The target is a DUF4777 domain-containing protein from the obscura subgroup.

Target sequence: MTSCFNISSLNQLWPVDPRLLTQSILFVVMDGRGPMTDTEIIASVGARHHRSDPDFKRQVRELLREIVSLGSLRRKQNLYSLPGQRLSKQHRAQ

Starting binder sequence: MSDEEIEEIREDIREIQEVIARLEERLRRLRARRARLERQPGPGPGSEEERREIEFLIDMLEMMIKYLKYYMARYKLILFRAS

In silico complex, binder last:
Amino acid sequence: MTSCFNISSLNQLWPVDPRLLTQSILFVVMDGRGPMTDTEIIASVGARHHRSDPDFKRQVRELLREIVSLGSLRRKQNLYSLPGQRLSKQHRAQ
Amino acid sequence: MSDEEIEEIREDIREIQEVIARLEERLRRLRARRARLERQPGPGPGSEEERREIEFLIDMLEMMIKYLKYYMARYKLILFRAS
């Protein structure tokens, strides 16, 4: 019935435990100074997990889609942010 | 801090609260589904996979709610100090 919750694909052999990776993604976005691209998130989370291989990058992108689908992150123009994260004031300051 | 900046932070907090409420509703529904599956006689291959999926989603939602509440608390501290 639910078409946007394809988290069962996380039962596949993934490079990192999806629970740990989700925790890392949320932490990185929360600790950041503003919205981040998928590339920036991949780099930051990759440093934490000592990985930069294509399979890891694909895992992060897949998990980002699921996290956005679940509702804890927003995606806008390839930028990922927490709900309530102030974008307009940071954009002007940048 | 200006009155406009304070109101912007209050609006941000309301947005976070709305998202938390939606996640908590999804969590309640998943917990109810888990309970229904636990009442079914005998485990089957499809049933065990569904149970594992539901447990994973529950873990994810609990984690997401915890992080959003922490994030919201940072905004509430800013408002407290501005008062």

The structures and binding effects described here, however plausible, are computed and have not been measured.

Trial 1 introduces M63R and M64H into the binder's second helix. Met63 lies against the target's Thr22 and Gln23, and Met64 against its Ile67, Leu70 and Ser72. Relative to the starting design, our initial baseline, the pair is predicted to strongly disfavor complex formation. Arg63 hydrogen-bonds to Gln23 but brings positive charge close to the target's Arg19, while His64 hydrogen-bonds to Ser72 amid partly nonpolar neighbors. Charge repulsion and a poorly suited ring could both contribute.

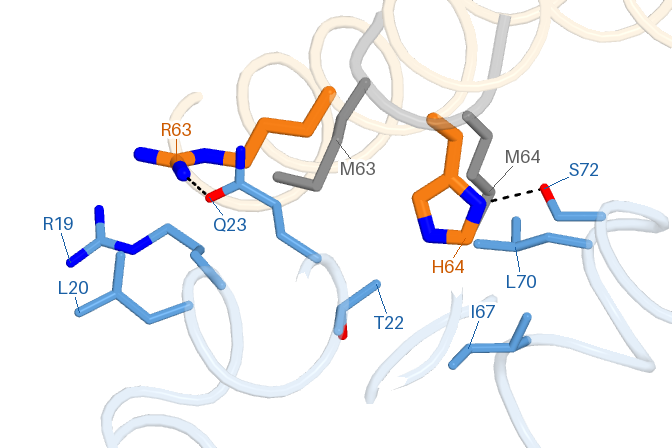
M63R and M64H near the target's Arg19, Gln23 and Ser72, with old side chains gray, new ones orange and target residues blue. Only one of the repeated predictions is pictured each time, with dashes for its possible hydrogen bonds; only those that persist from model to model count as bonds in the text.

Trial 2 combines I16R, E53R, M64I and Y67Q. Ile16, in the first helix, touches the target's Pro83, Glu53 grazes Ser8 and Asn11, and Met64 sits as before. Tyr67 covers the target's Leu26, Phe27 and Met30 and hydrogen-bonds to Gln23. The variant loses much of its predicted affinity. The binder shifts: Arg16 bonds to the target's Gly84 backbone, Arg53 pairs with Glu66, Ile64 leaves Ile67 and Leu70, and Gln67 retains only Leu26. The new polar links probably cannot repay the lost hydrophobic packing.

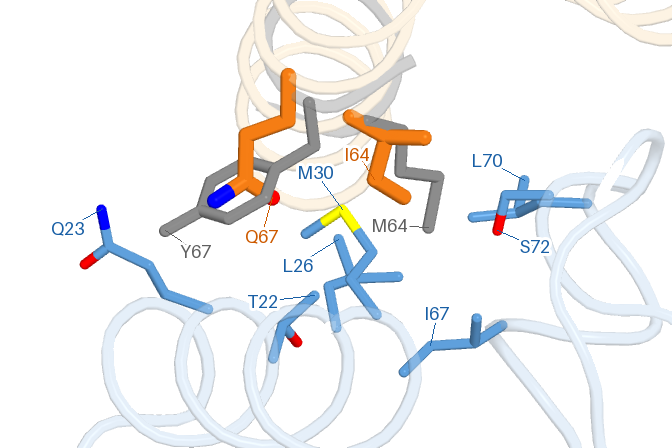
M64I and Y67Q beside the target's Leu26, Met30, Ile67 and Leu70.

Trial 3 tests V19T and M63I. Val19 rests on the target's Pro83, and Met63 on Thr22 and Gln23. The takeaway is that modelled binding improves, and both mutations enter the baseline. Thr19 keeps the proline contact, while Ile63 packs against the target's Arg19 and Gln23. Isoleucine may suit the hydrocarbon portions of these side chains without adding charge, although its effect is not isolated.

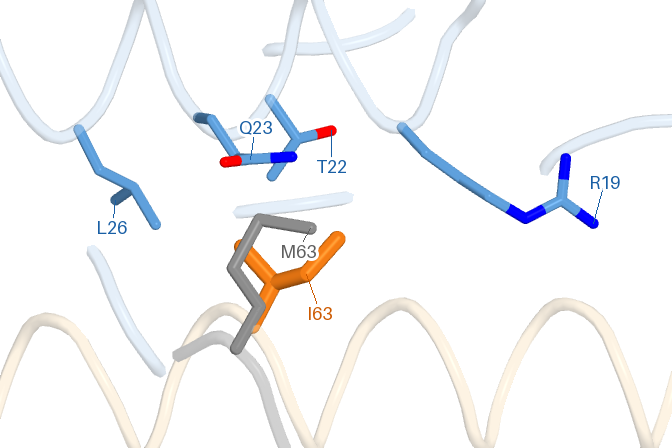
M63I among the target's Arg19, Thr22 and Gln23.

Trial 4 makes L68M and Y70Q in the second helix, where Leu68 meets the target's Ser72 and Pro83 and Tyr70 meets Met30. These mutations make predicted binding no different, so the baseline stays. Met68 preserves leucine's contacts. Gln70 only brushes Met30, but the binder's Arg74 now packs there and may compensate.

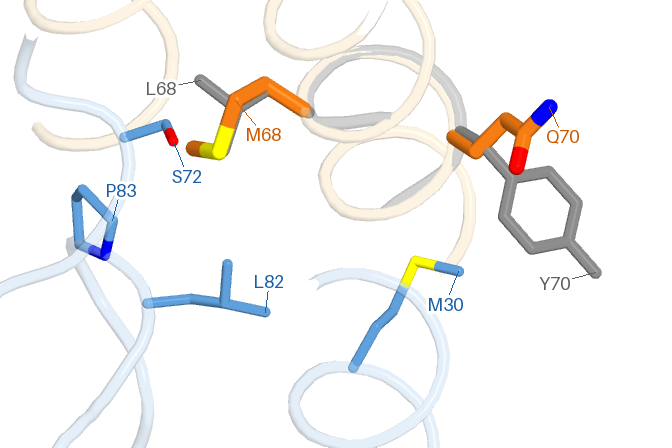
L68M and Y70Q with the target's Met30, Ser72 and Pro83.

Trial 5 introduces R52Q and E53L early in the second helix. Both original residues skim the target's Ile7, and Glu53 also skims Ser3. With these mutations, the modelled binder holds the target about as firmly, and neither is kept. The replacements also make only glancing contacts near the target's N-terminus, suggesting that these positions contribute little.

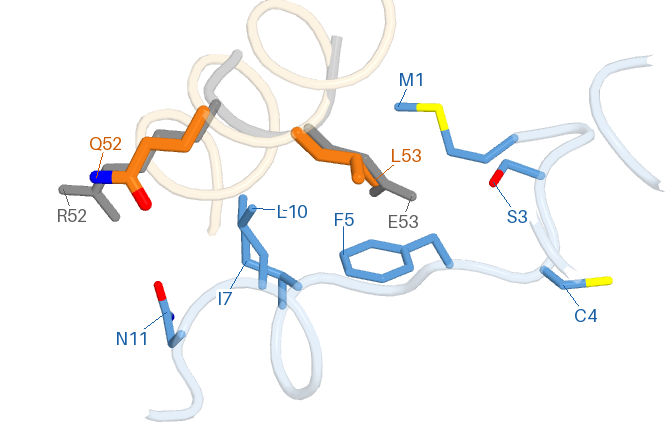
R52Q and E53L near the target's Phe5, Ile7, Leu10 and Asn11.

Trial 6 pairs D12Y with M60L. Asp12, in the first helix, touches the target's Gly84 and forms a salt bridge with Arg86; Met60 touches Thr22 and Leu70. The variant is expected to bind less avidly than the baseline. Both replacements keep the same neighbors, but the salt bridge disappears, as does packing between the binder's Phe56 and the target's Arg19. Tyrosine's bulk or leucine's branching may fit poorly; the trial cannot separate them.

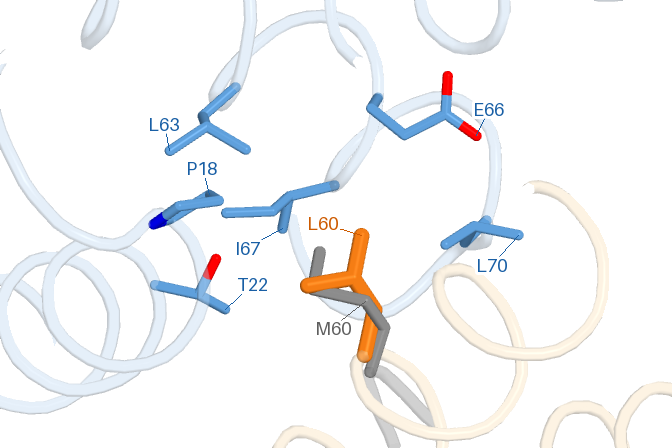
M60L beside the target's Thr22 and Leu70.

Trial 7 combines E11Q, E15Q, E53A and I63T. Glu11 forms a salt bridge with the target's Arg86, and Glu15 with its Arg74. Glu53 is peripheral, and Ile63 lies on the target's Arg19 and Gln23. Relative to the baseline, the set seems to sharply disfavor complex formation in the model. Both salt bridges vanish, although Gln15 still bonds to the target's Gly84 backbone. Ala53 touches Ile7, and Thr63 exchanges Arg19 for Thr22. Lost charge pairing is a likely cause, perhaps compounded by the smaller, more polar threonine.

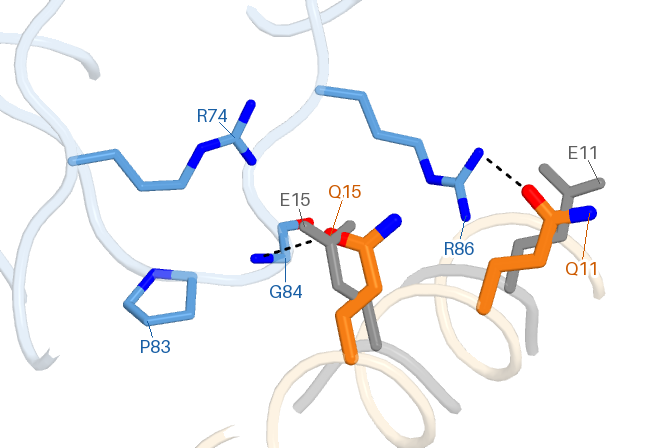
E11Q and E15Q near the target's Arg74, Gly84 and Arg86.

Trial 8 makes Y67L and R74K. The binder's Tyr67 spans the target's Gln23, Leu26, Phe27 and Met30, and its Arg74 hydrogen-bonds to the Met30 backbone. The variant keeps its predicted affinity and is not adopted. Leu67 reaches only Gln23 and Leu26, and Lys74 loses the hydrogen bond, while the binder's Met64 gains contact with Leu26. A smaller hydrophobic residue apparently suffices at position 67.

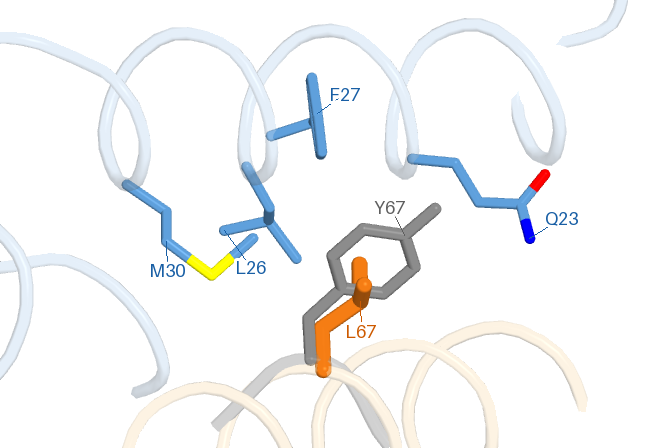
Y67L against the target's Gln23, Leu26, Phe27 and Met30.

Trial 9 introduces D12M, I16Y, E53L and M64Y. Asp12 pairs with the target's Arg86, Ile16 and Glu53 make only faint contacts, and Met64 nestles against the target's Ile67, Leu70 and Ser72. Here computed binding deteriorates severely. Met12 loses the salt bridge, Tyr16 bonds to the target's Pro83 backbone, Leu53 touches Asn6 and Leu10, and Tyr64 trades Ser72 for Thr22. The binder moves, and its Thr19, Leu23 and Leu57 each lose packing, which suggests that the added rings crowd the interface.

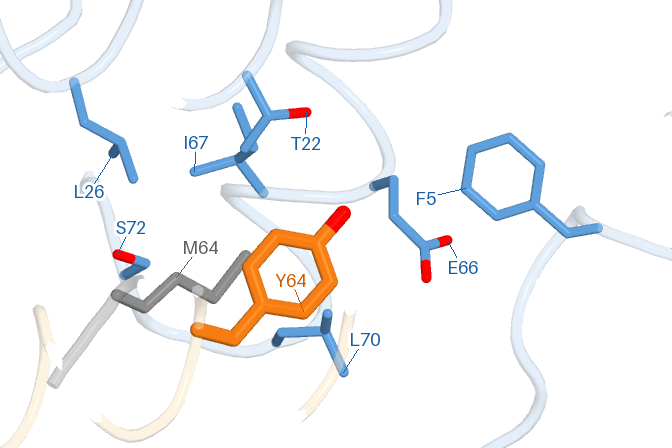
M64Y among the target's Thr22, Ile67, Leu70 and Ser72.

Trial 10 tests D12G and F56L. Asp12 still pairs with the target's Arg86, and Phe56, in the second helix, contacts Phe5, Ile7, Pro18 and Arg19. These mutations make predicted binding stronger, and both join the baseline. Gly12 barely reaches the target, while Leu56 packs on its Leu10, Pro18 and Arg19. Leucine may fit this surface more comfortably, but the contacts do not clearly explain the gain. The Asp12 salt bridge appears dispensable, so its loss alone is unlikely to explain trials 6 and 9.

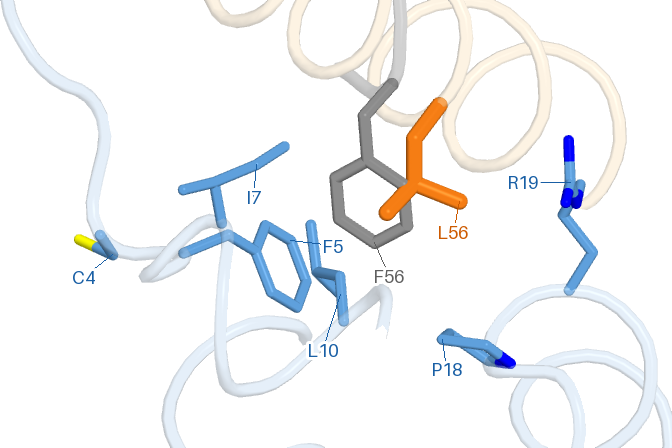
F56L near the target's Phe5, Leu10, Pro18 and Arg19.

Trial 11 makes E49W and L68I. Glu49, in the second helix, has no lasting target contact, whereas Leu68 touches the target's Ser72 and Pro83. With this pair, the binder is predicted to hold the target just as firmly, leaving the baseline unchanged. Trp49 reaches the target's Ile7, and Ile68 loses Pro83. The effects may cancel, or both may be small.

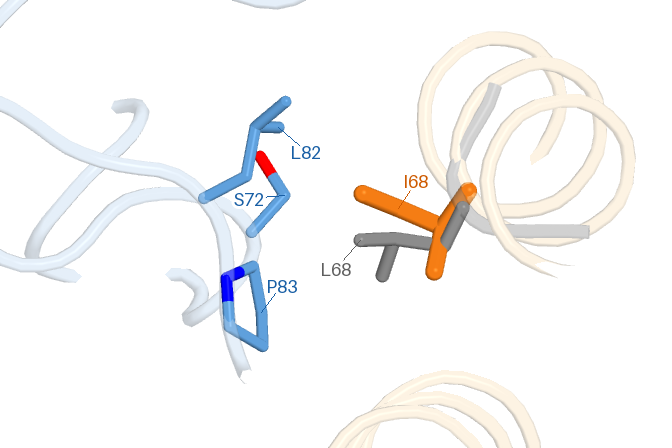
L68I beside the target's Ser72, Leu82 and Pro83.

Trial 12 pairs E25A with E53D. Glu25, in the first helix, makes no persistent target contact, and Glu53 now hydrogen-bonds to the target's Ser3 backbone. The variant is expected to bind about as well as the baseline, which is retained. Ala25 remains out of contact and Asp53 moves to the target's Phe5, so the Ser3 bond seems to matter little.

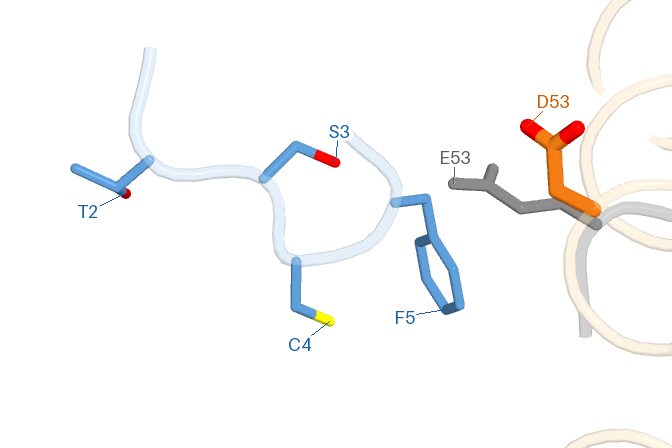
E53D near the target's Ser3 and Phe5.

Trial 13 combines E53D, L57R, D59S and Y71E in the second helix. Glu53 touches the target's Ser3, Leu57 touches Leu70, Asp59 forms a salt bridge with Arg19, and Tyr71 packs against Met30, Leu82 and Gln85. Relative to the baseline, the set is predicted to disfavor complex formation. Arg57 exchanges the target's Leu70 for Ile7 and a salt bridge with Glu66, but Ser59 cannot pair charges with Arg19, and Glu71 scarcely touches tyrosine's former partners. Since E53D was tolerated in trial 12, the other mutations are the likelier causes.

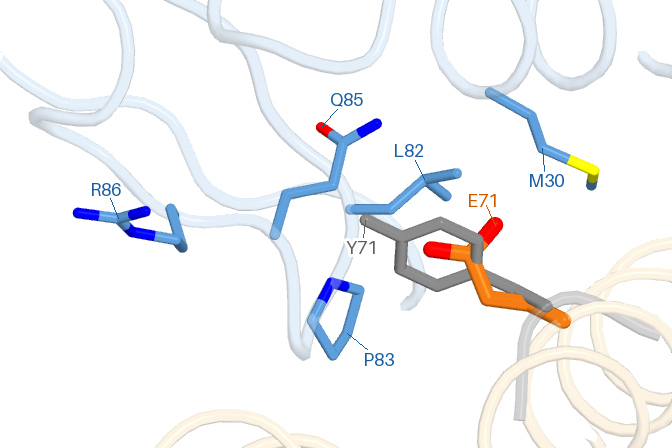
Y71E with the target's Met30, Leu82 and Gln85.

Trial 14 introduces R52E, M64S, Y67V and Y71F. Arg52 grazes the target's Asn11, and Met64 contacts its Leu26, Ile67, Leu70 and Ser72. Tyr67 covers the patch around Leu26 and Phe27, and Tyr71 lies on Met30, Leu82 and Gln85. The variant gains predicted affinity and becomes the baseline. Glu52 makes no steady contact, Ser64 hydrogen-bonds to Ser72, Val67 keeps Leu26 and Phe27, and Phe71 preserves tyrosine's packing. The binder's Met60 also reaches the target's Leu70, and its Tyr70 reaches Phe27. Smaller side chains may let the helix seat better, though no single mutation can be credited.

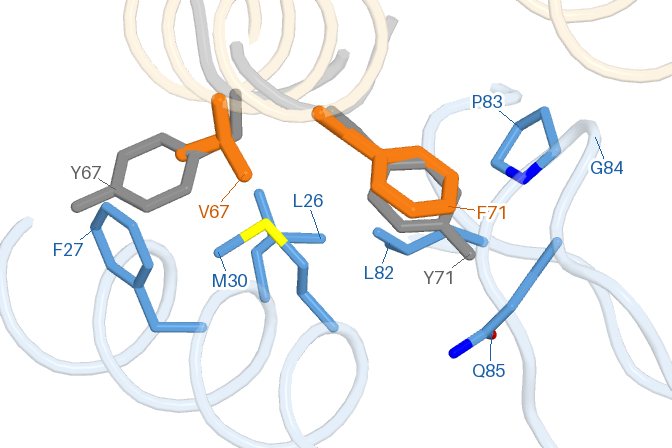
Y67V and Y71F against the target's Leu26, Phe27, Met30 and Leu82.

Trial 15 makes R26K, Q40E, E53D and M60I. Arg26, in the first helix, hydrogen-bonds to the backbone of the target's Ser69 and Leu70. Gln40 lies in a loop without steady contact, Glu53 touches the target's Phe5, and Met60 touches Thr22, Leu63 and Leu70. The takeaway is that computed binding holds steady, and the baseline stands. Glu40 stays clear and Asp53 drifts toward the target's Asn11. Lys26 and Ile60 each retain only Leu70, which seems enough in this setting.

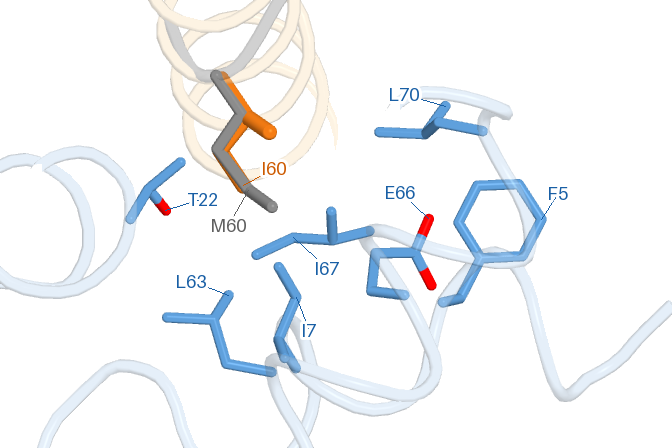
M60I among the target's Thr22, Leu63 and Leu70.

Trial 16 pairs R26K with Y75H. Arg26 bonds to the target backbone as before, and Tyr75, late in the second helix, bonds to the backbone of the target's Gly84 and Arg86. The pair makes predicted binding no different and is not carried forward. Lys26 reproduces arginine's bonds, while His75 keeps only the one to Gly84. Both sites apparently accept another hydrogen-bonding side chain.

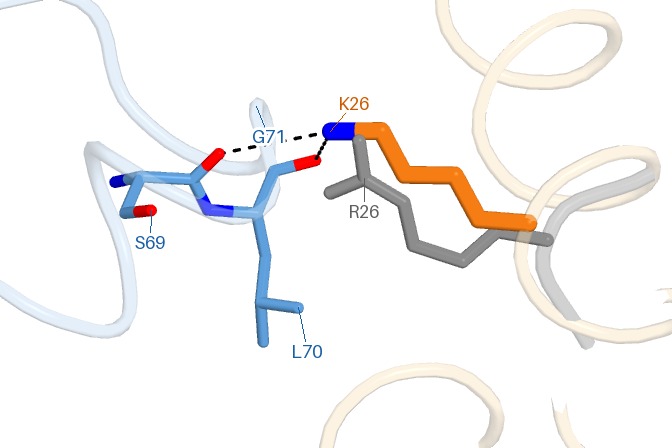
R26K beside the target's Ser69, Leu70 and Gly71.

Trial 17 tests V67I and R74Y. Val67 rests on the target's Leu26 and Phe27, while the binder's Arg74 packs on Met30 and forms a salt bridge with Asp31. With these mutations, the modelled binder holds the target about as firmly, so the baseline remains. The new Ile67 adds contact with the target's Gln23, and Tyr74 disengages. The Asp31 salt bridge thus seems optional, unless the added packing offsets its loss.

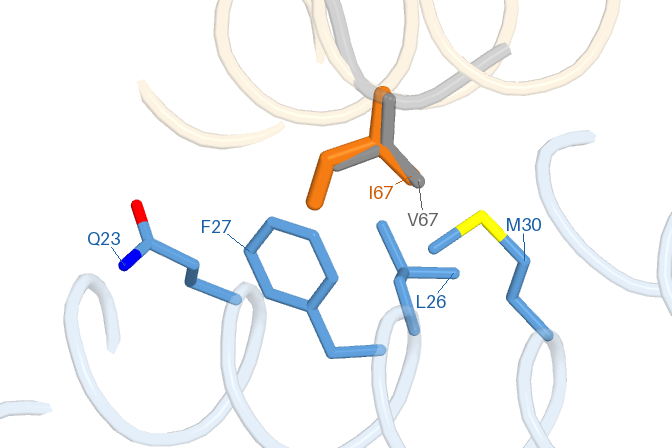
V67I with the target's Gln23, Leu26 and Phe27.

Trial 18 introduces D59K and S64Y. Asp59 pairs with the target's Arg19, and Ser64 hydrogen-bonds to Ser72. The variant is predicted to bind far less avidly than the baseline. Lys59 carries the same charge as Arg19 and hardly touches it. Tyr64 contacts the target's Thr22, Leu26, Ile67, Leu70 and Ser72, yet the binder's Leu23, Arg26 and Leu57 lose contacts nearby. The ring may wedge the proteins apart, adding to the cost of the charge reversal.

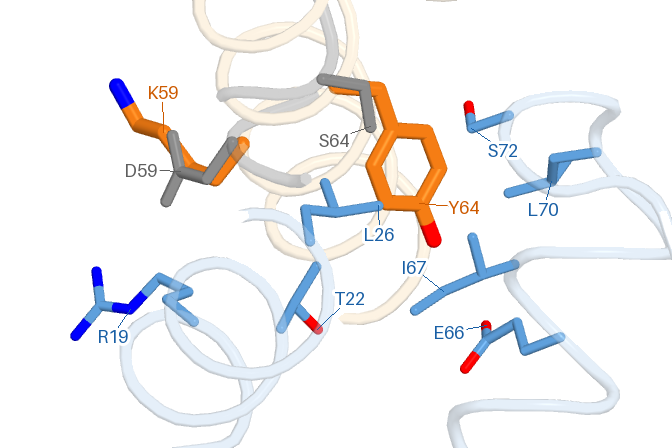
D59K and S64Y near the target's Arg19, Leu26, Leu70 and Ser72.

The best design comes from trial 14 and carries D12G, V19T, R52E, F56L, M63I, M64S, Y67V and Y71F. It is predicted to bind far better than the starting design, with a confidently modelled interface.

Final binder sequence: MSDEEIEEIREGIREIQETIARLEERLRRLRARRARLERQPGPGPGSEEEREEIELLIDMLEISIKVLKYFMARYKLILFRAS

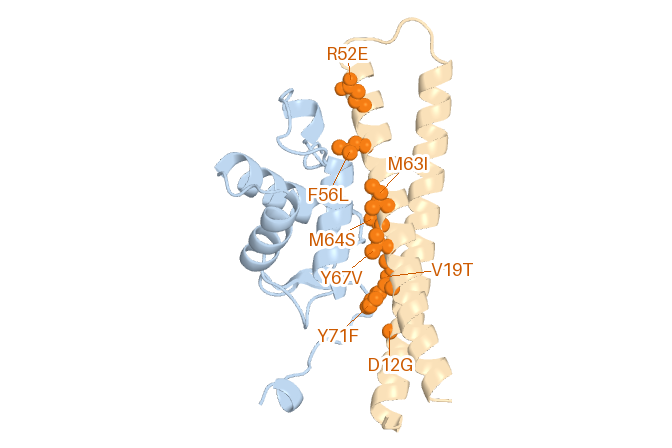
The final complex, with the target pale blue, the binder pale orange and side chains that differ from the start as orange spheres.

Against this target, the predictions favor a second helix with mostly moderate-sized hydrophobic side chains at the interface. Binder positions 56 and 63 suit leucine and isoleucine beside the target's Arg19, and positions 57 and 60 supply nonpolar packing on its Leu70. Position 67 accepts valine, leucine or isoleucine against the target's Leu26, and position 71 suits an aromatic ring against Met30 and Leu82. At position 64, the best design uses a small serine that bonds to the target's Ser72.

Around this core, the predictions favor acidic residues at binder positions 15 and 59, opposite the target's Arg74 and Arg19, and backbone hydrogen-bonding partners at 26 and 75. Binder positions 52, 53, 68 and 74 appear more permissive. They argue against positive charge near the target's Arg19, rings at binder position 64, bulk at 12 and 16, and polar replacements at 63, 67 and 71. Because every trial changes several residues, these preferences remain inferences from combinations.